Interviewer: The target is a PLAT domain-containing protein from Rhabditomorpha: MFVMRRFLDIILLHLLIHHCSLAQQTLEQEGNTTSKQDGRVWDVVIATCDEPGAGTDASVYLKIYYESAHEYETFNLDNPGRDDFERGAKDHFKLFFKQGDIINMGLFWWPGFTFSQSWCAKWVLLLNSDTETCFEGIFNKWILHYKDPPTYATRFHKLRFADCVAPGDAKAPRRSYMRYEDRVGAY

The starting design is a 66-residue minibinder: MEIKVRKIKNEYGGNDYLFSYVHDGVKFFFLFEMGFIIPLNVEDDDLSDELMDDVYDEIAAQLARM

Here is the predicted structure of the unmutated complex.
């Protein structure tokens, strides 16, 4: 009786250790082998300014920068069969982001058959309903030339999901991009 | 001042550079892309104007050595 009880305790301890080891091993392997597949589908809402000429027929792209070892992803924003990015419109996309540790996002366009394109981007919301995460990016900027660097959000911050609503107008930031040539020329 | 840099191959066959700078326990990122140094997560009052100039100067100095 008492030897059998002691033996059962030893067996149960080994089973618990093996279960913990297997569970930890499985989690580590899934993390290593499924890091791309552990990404999430995010809802992306993009607002075009409500001003004359604000819309575009150009191909619009979203560039996402992550903090982790993954540098960035670029997405062509297109809803087949719709006129995307019209003046005052809000366009909705579902995009697979491989990570959730987003630092900022950039917008740019490519002209296709015309080179006289411009676009006024107002704001972007990135929403993940699984984690109840929302990022708000404020732009309020004309994107005039495809040869310029992508326009990054001038204010980019995490919101509570309950506060994730269409942003109002935001103050213009006082900081701008620094042209490298201007900095080295000062020497 | 310690600013770390990471080379990123861009979609045009060239390189962009992601700089990181830690100030008061907060990690700030600056991107060098298409000839511009771009603060990615620096809002207006996160860093003083003097500190921003120091960061830009160090980033420019590192770029000149590449």
């Amino acid at each position: 009786m008492f030897v059998m009880r002691r033996f059962l305790d030893i067996i149960l301890l080994h089973l618990l250790i093996h279960h913990c080891s297997l569970a930890q091993q499985t989690l580590e392997q899934e993390g290593n082998t499924t890091s791309k597949q552990d990404g999430r589908v995010w809802d992306v809402v993009i607002a075009t300014c409500d001003e004359p000429g604000a819309g575009t027929d150009a191909s619009v792209y979203l560039k996402i920068y992550y903090e982790s070892a993954h540098e960035y992803e670029t997405f062509n924003l297109d809803n087949p069969g719709r006129d995307d990015f019209e003046r005052g419109a809000k366009d909705h996309f579902k995009l697979f982001f491989k990570q959730g540790d987003i630092i900022n996002m950039g917008l740019f366009w490519w002209p296709g058959f015309t080179f006289s394109q411009s676009w006024c981007a107002k704001w972007v919301l990135l929403l993940n309903s699984d984690t109840e995460t929302c990022f708000e990016g404020i732009f309020n900027k004309w994107i005039l030339h495809y040869k310029d660097p992508p326009t990054y959000a001038t204010r980019f911050h995490k919101l509570r999901f309950a506060d994730c609503v269409a942003p109002g107008d935001a103050k213009a930031p006082r900081r701008s991009y620094m042209r490298y040539e201007d900095r080295v020329g000062a020497y | 001042m310690e600013i770390k840099v990471r080379k990123i191959k861009n979609e045009y066959g060239g390189n962009d550079y992601l700089f990181s700078y830690v100030h008061d326990g907060v990690k700030f990122f600056f991107l060098f892309e298409m000839g511009f140094i771009i603060p990615l997560n620096v809002e207006d009052d996160d860093l003083s104007d003097e500190l921003m100039d120091d960061v830009y100067d160090e980033i420019a100095a590192q770029l000149a050595r590449m």

Where do they meet?

Designer: The binder's strands and loops cover target residues K63, Y65, Y72, I103, P149 and Y152, while its helix lies along the target's R175, M178, Y180 and R183. The structures are computed, so every effect on binding is a prediction and not a measurement.

Interviewer: With the starting design as the parent sequence, what does F36H+L63S do?

Designer: Binder F36, in strand 4, rests against target P149, Y177 and R179, and L63 in the helix meets target Y180. Predicted affinity falls sharply, and no reliable binding pose emerges. Both replacements are more polar, so lost hydrophobic contact may contribute.

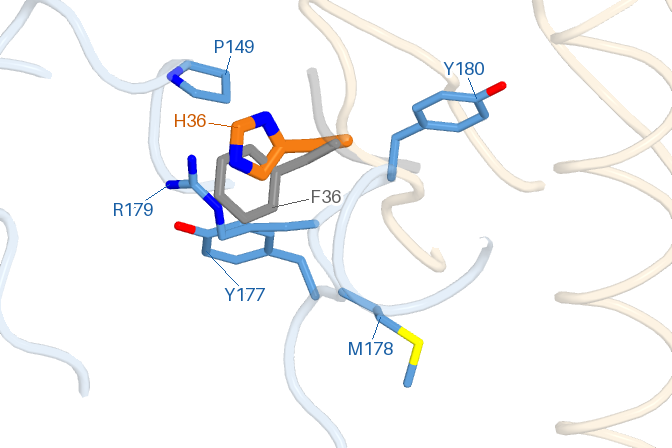
F36H near target P149, Y177 and R179, with the old side chain gray, the new one orange and target residues blue. In every panel, a dashed line is a polar contact in that particular model; the discussion ignores those that don't recur across predictions.

Interviewer: What about E33P+D44S?

Designer: Binder E33, in strand 3, forms a salt bridge with target K63, hydrogen-bonds to Y152 and touches P150. The binder's loop residue D44 hydrogen-bonds to target R174 and R175. Predicted binding is much weaker, with no dependable placement. Proline removes the charge and may disrupt the strand, though D44S could also matter.

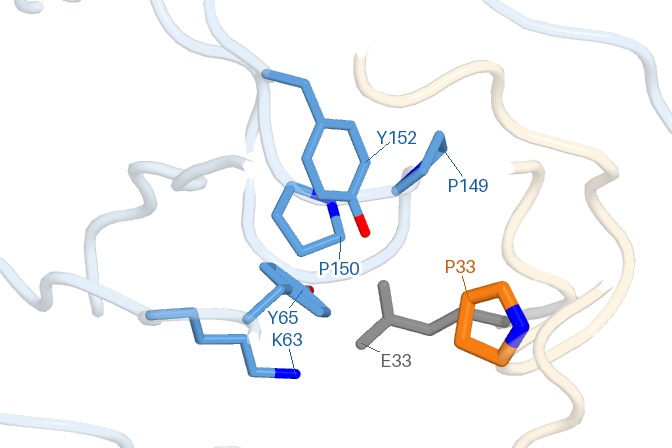
E33P beside target K63, P150 and Y152.

Interviewer: And I3V+F36Y?

Designer: Binder I3, in a loop, has no steady target contact, while F36 meets target P149, Y177 and R179. Predicted binding is essentially unchanged, so the parent sequence stays. Tyrosine keeps the same partners, probably because it retains the aromatic ring.

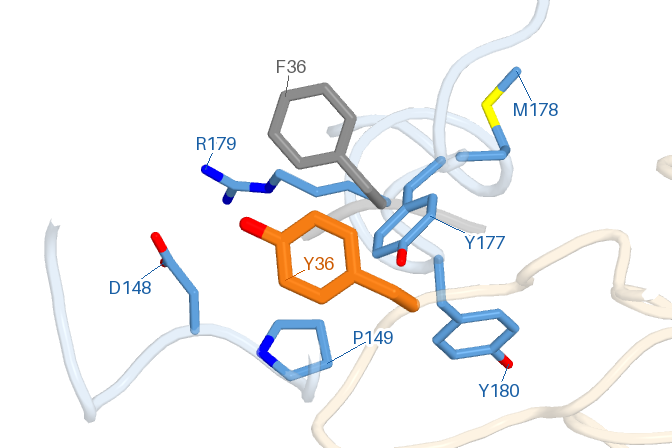
F36Y among target P149, Y177 and R179.

Interviewer: How does L40I+E43Q fare?

Designer: Both sit in a binder loop. L40 nestles against target I103, N104 and Y152, its backbone hydrogen-bonding to N104, while E43 only grazes target F156, H157 and R175. Predicted affinity falls, and the pose becomes uncertain. Isoleucine branches closer to the backbone and may fit less well, but its effect isn't isolated.

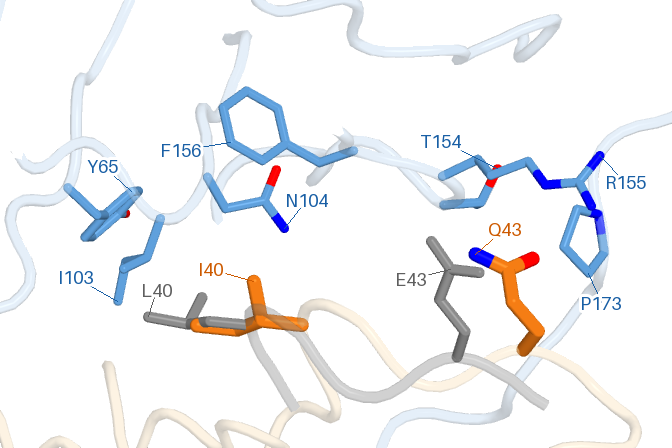
L40I+E43Q with target I103, N104 and F156.

Interviewer: What happens with R6K+D57N?

Designer: Binder R6, in strand 1, touches target A69, and D57 in the helix forms a salt bridge with target R183. Predicted binding stays about level. K6 now meets target H70, and N57 hydrogen-bonds to target R183, which may make up for the lost charge pair.

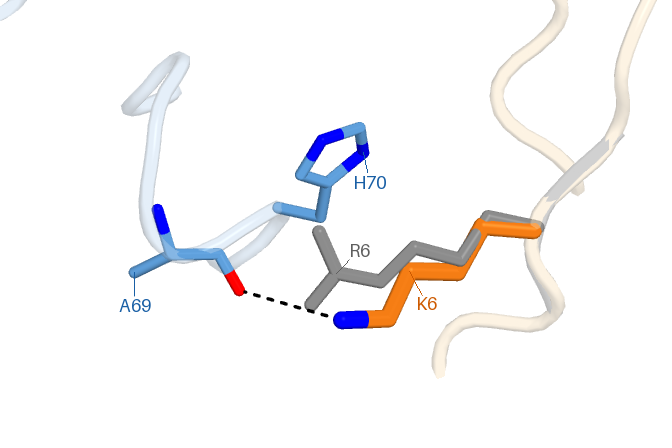
R6K near target A69 and H70, with the old binder laid onto the new pose.

Interviewer: And R6L+I37L?

Designer: Binder R6 touches target A69, while I37, in strand 4, lies against target M178 and shares a backbone hydrogen bond with it. This mutant is expected to be a weaker binder, and its position is unresolved. Leucine's different shape might disturb that pairing, though either mutation could be responsible.

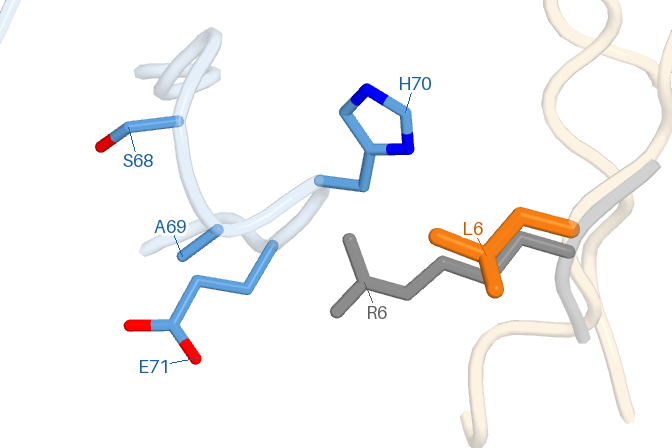
R6L beside target S68, A69 and H70.

Interviewer: What does E43T+Y56F do?

Designer: Binder E43 only brushes the target, whereas Y56 in the helix leans on target M178 and R183. Predicted binding is greatly reduced, with no convincing complex. The tyrosine hydroxyl may matter, but it makes no evident hydrogen bond to the target, so the contacts leave this unexplained.

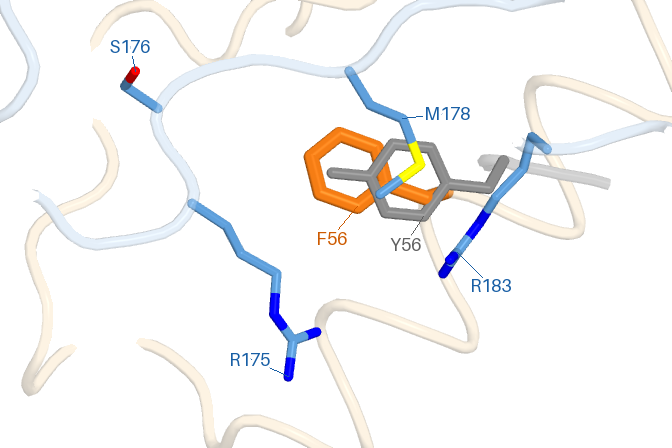
Y56F near target M178 and R183.

Interviewer: How about E11K+F29L?

Designer: The binder's loop residue E11 forms a salt bridge with target K63 and hydrogen-bonds to Y72. Binder F29, in strand 3, covers target E67 and I103. Predicted affinity falls steeply, and no trustworthy pose remains. Lysine may repel target K63, while leucine offers less surface than the ring.

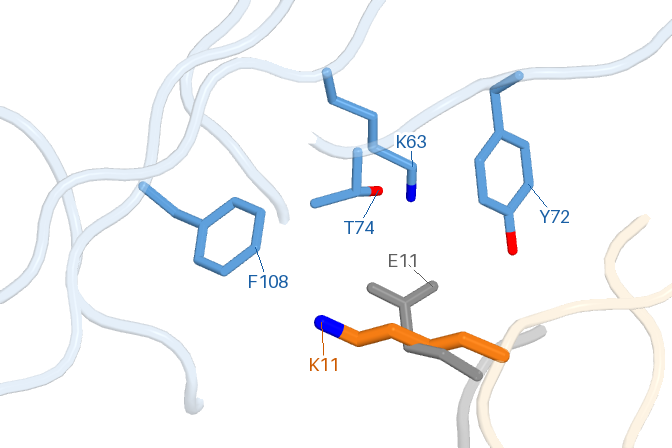
E11K beside target K63 and Y72.

Interviewer: And E2R+R6V?

Designer: Binder E2, in a loop, has no lasting target contact, and R6 touches target A69. Predicted affinity holds about steady. Binder V6 and I8 both pick up contact with target H70, suggesting that arginine is dispensable in this pose.

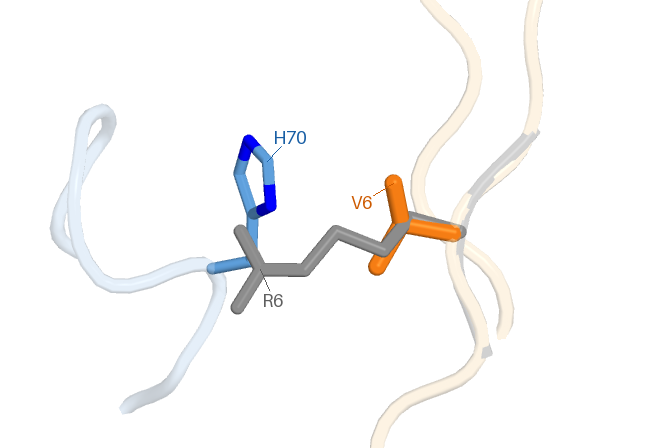
R6V near target H70, with the old binder laid onto the new pose.

Interviewer: What comes of L31W+A64L?

Designer: Binder L31, in strand 3, sits against target Y65 and Y152, and the backbone of A64 in the helix hydrogen-bonds to target Y180. The mutant is expected to be a far weaker binder, with no clear docking position. Both side chains grow, so crowding is plausible.

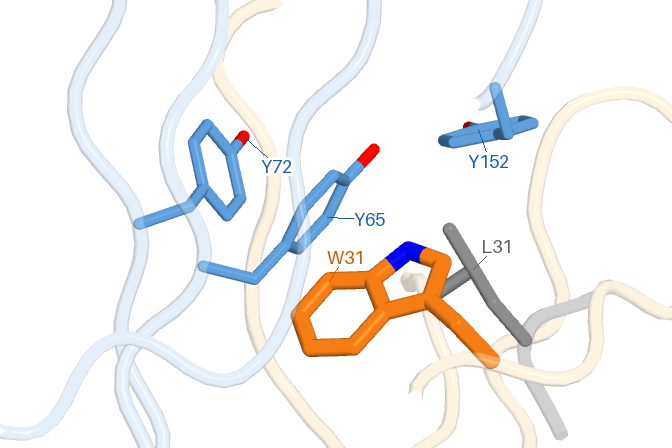
L31W among target Y65, Y72 and Y152.

Interviewer: What about F36R+L40M?

Designer: Binder F36 meets target P149, Y177 and R179, and binder L40 meets target I103, N104 and Y152. Predicted affinity rises sharply, and this becomes the parent sequence.

R36 keeps target P149 and Y177 but loses R179. M40 retains leucine's contacts, including the backbone hydrogen bond, and also reaches target Y65. Binder L18 gains contact with target I103, and binder E33 adds a hydrogen bond to target Y65 while trading packing against P150 for Y152. Binder M34 loses target D148, and binder D44 loses its bond to target R175. Methionine's longer, flexible chain may fill this hydrophobic patch better, although the mutations arrive together.

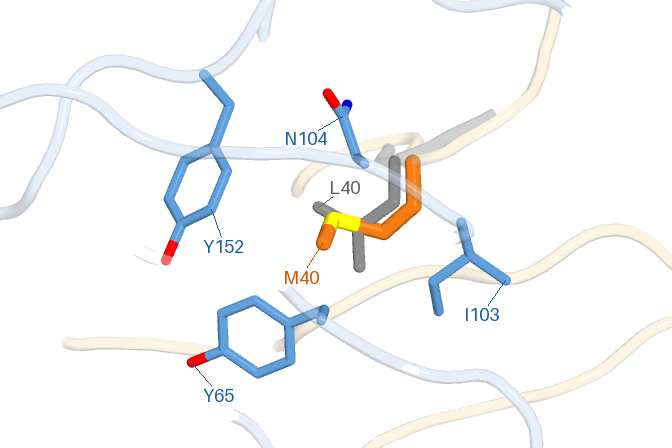
L40M with target Y65, I103, N104 and Y152.

Interviewer: On that parent sequence, what does P39A+Y56F do?

Designer: Binder P39, in strand 4, touches target S176, and binder Y56 meets target M178 and R183. Predicted binding is much weaker, and the pose is undetermined. Y56F has now appeared in two large losses, making it a suspect, but losing proline's rigidity could also hurt.

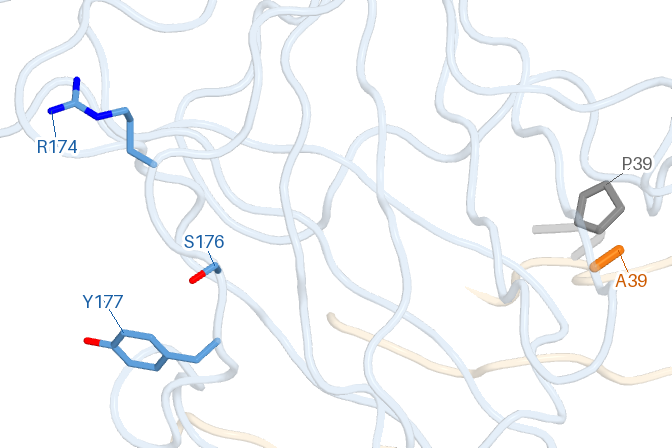
P39A near target R174, S176 and Y177.

Interviewer: And R36L+I37T?

Designer: Binder R36 lies against target P149 and Y177, and I37 pairs its backbone with target M178. Predicted binding is improved, so this mutant becomes the parent sequence.

The binder shifts, leaving L36 just skimming target P149 and T37 without a steady partner. Binder R6 now touches target S68 and hydrogen-bonds to the backbone of A69, while binder K9 moves its backbone bond from target Y72 to H70. Binder E11 loses its backbone bond to target Y72, and binder L31 loses target Y152. The gain may come from the new seating, since the mutated residues' own contacts don't explain it.

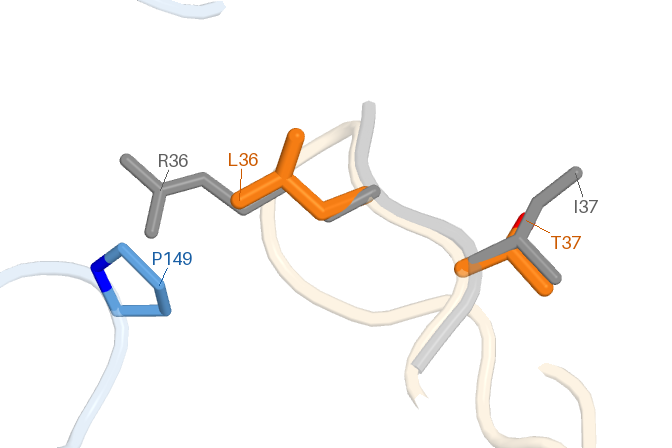
R36L+I37T near target P149, with the old binder laid onto the new pose.

Interviewer: How does Y12F+V22S compare?

Designer: The binder's loop residue Y12 grazes target K147 and D148, and V22, in strand 2, touches target Y187. Predicted binding is about the same. The pose moves, neither new residue holds a steady contact, and binder I8 gains target H70. The lost contacts seem peripheral or replaceable.

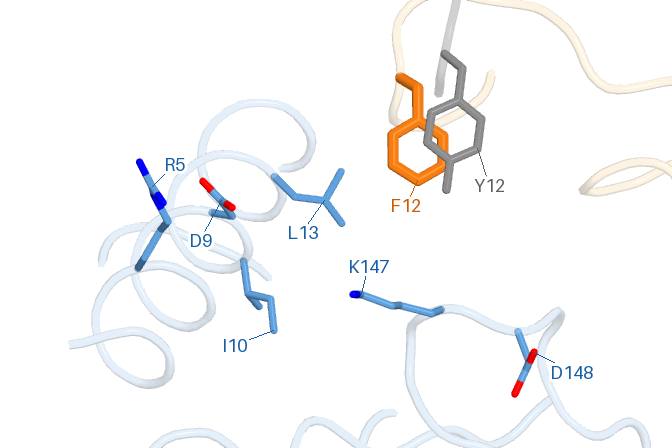
Y12F with target residues including K147 and D148.

Interviewer: What about E11Q+M34N?

Designer: Binder E11 now only brushes target T74, while M34, also in a loop, rests on target D148 and P149. Predicted affinity falls a long way, with no credible pose. Short, polar asparagine may be a poor substitute against the proline ring, though E11Q can't be excluded.

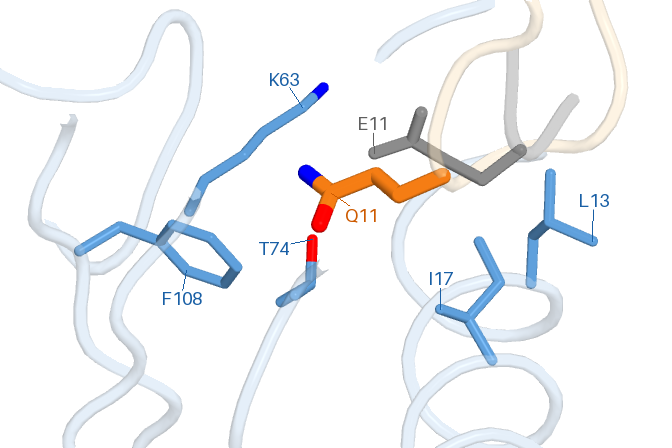
E11Q near target K63 and T74, with the mutant laid onto the earlier design's pose.

Interviewer: And F29Y+M40L?

Designer: Binder F29 covers target E67 and I103, and binder M40 contacts target Y65, I103 and N104. Predicted binding is greatly reduced. In a shifted pose, Y29 keeps its partners and adds a hydrogen bond to target E67, but E67 loses its contact with binder L18 and its salt bridge with binder K27. L40 exchanges target Y65 for Y152. The hydroxyl may displace better partners, and leucine may lack methionine's reach.

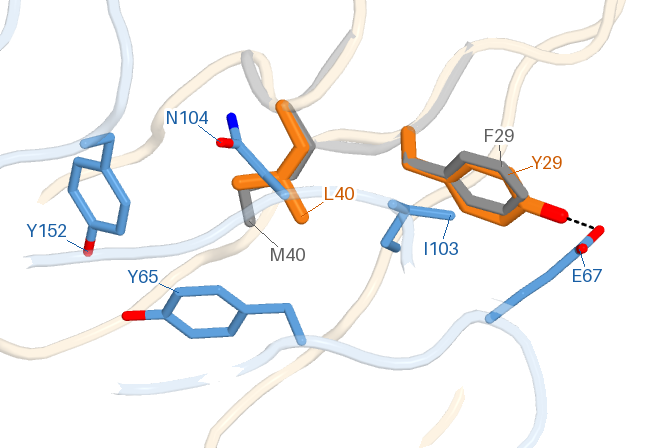
F29Y+M40L with target Y65, E67, I103 and Y152, with the old binder laid onto the new pose.

Interviewer: What does Y12F+K27T do?

Designer: Binder Y12 lightly touches target K147 and D148. Binder K27, in strand 3, has that salt bridge to target E67, a backbone bond with G185 and contact with Y187. Predicted binding is roughly unchanged. The pose shifts, neither replacement keeps a steady contact, and binder L18 loses target E67. The contacts don't explain this tolerance, but it suggests that the salt bridge is not essential.

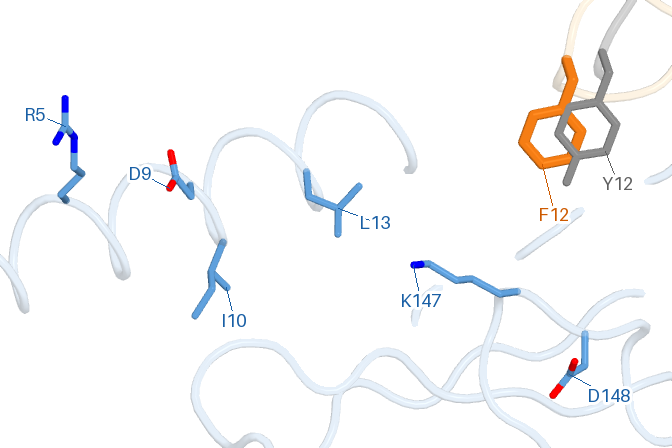
Y12F with target L13, K147 and D148 among the residues drawn.

Interviewer: And R6A+D46E?

Designer: Binder R6 hydrogen-bonds to the target backbone at E67 and A69 and touches S68. The binder's loop residue D46 forms a salt bridge with target R183. Predicted binding is far weaker. The binder moves, and neither new residue holds on to the target. Alanine cannot supply arginine's side-chain bonds, which may matter in this parent sequence's pose, and glutamate's extra length may misplace the charge.

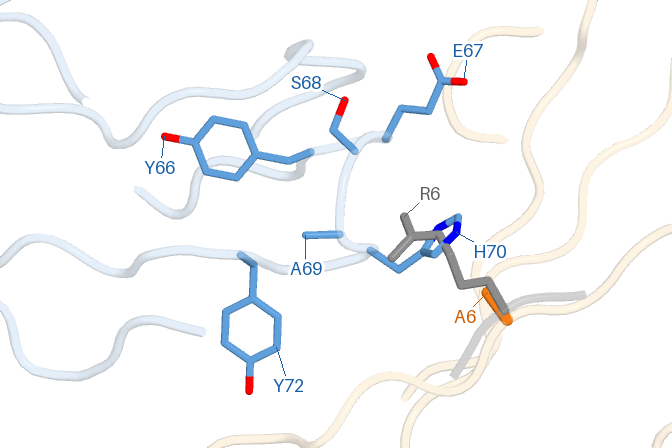
R6A beside target E67, S68 and A69.

Interviewer: Which design comes out best overall?

Designer: The one carrying F36L+I37T+L40M, with a confidently modelled interface and much stronger predicted binding than the start: MEIKVRKIKNEYGGNDYLFSYVHDGVKFFFLFEMGLTIPMNVEDDDLSDELMDDVYDEIAAQLARM

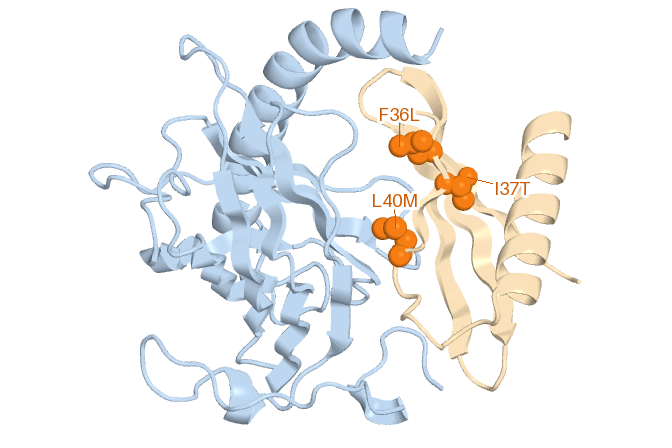
The whole final complex, with the target pale blue, the binder pale orange and side chains that differ from the start as orange spheres.

Interviewer: So what does this target want from a binder?

Designer: The predictions favor a hydrophobic center, with binder L18, F29, L31 and a flexible M40 over the patch around target Y65 and I103. Beside it, they favor an acidic binder E33 facing target K63, Y65 and Y152, and a nonpolar binder M34 against target P149. In the final pose, they also favor binder R6 bonding to the target backbone and binder D46 pairing with target R183. Binder positions 36 and 37 need little direct contact there, and 12, 22 and 27 tolerate the changes tried.

Because the mutations come in pairs, individual cautions are inferences. The predictions argue against proline at binder position 33, tryptophan at 31, leucine or tyrosine at 29, asparagine at 34, branched side chains at 40, phenylalanine at 56 and removing the acid at 11.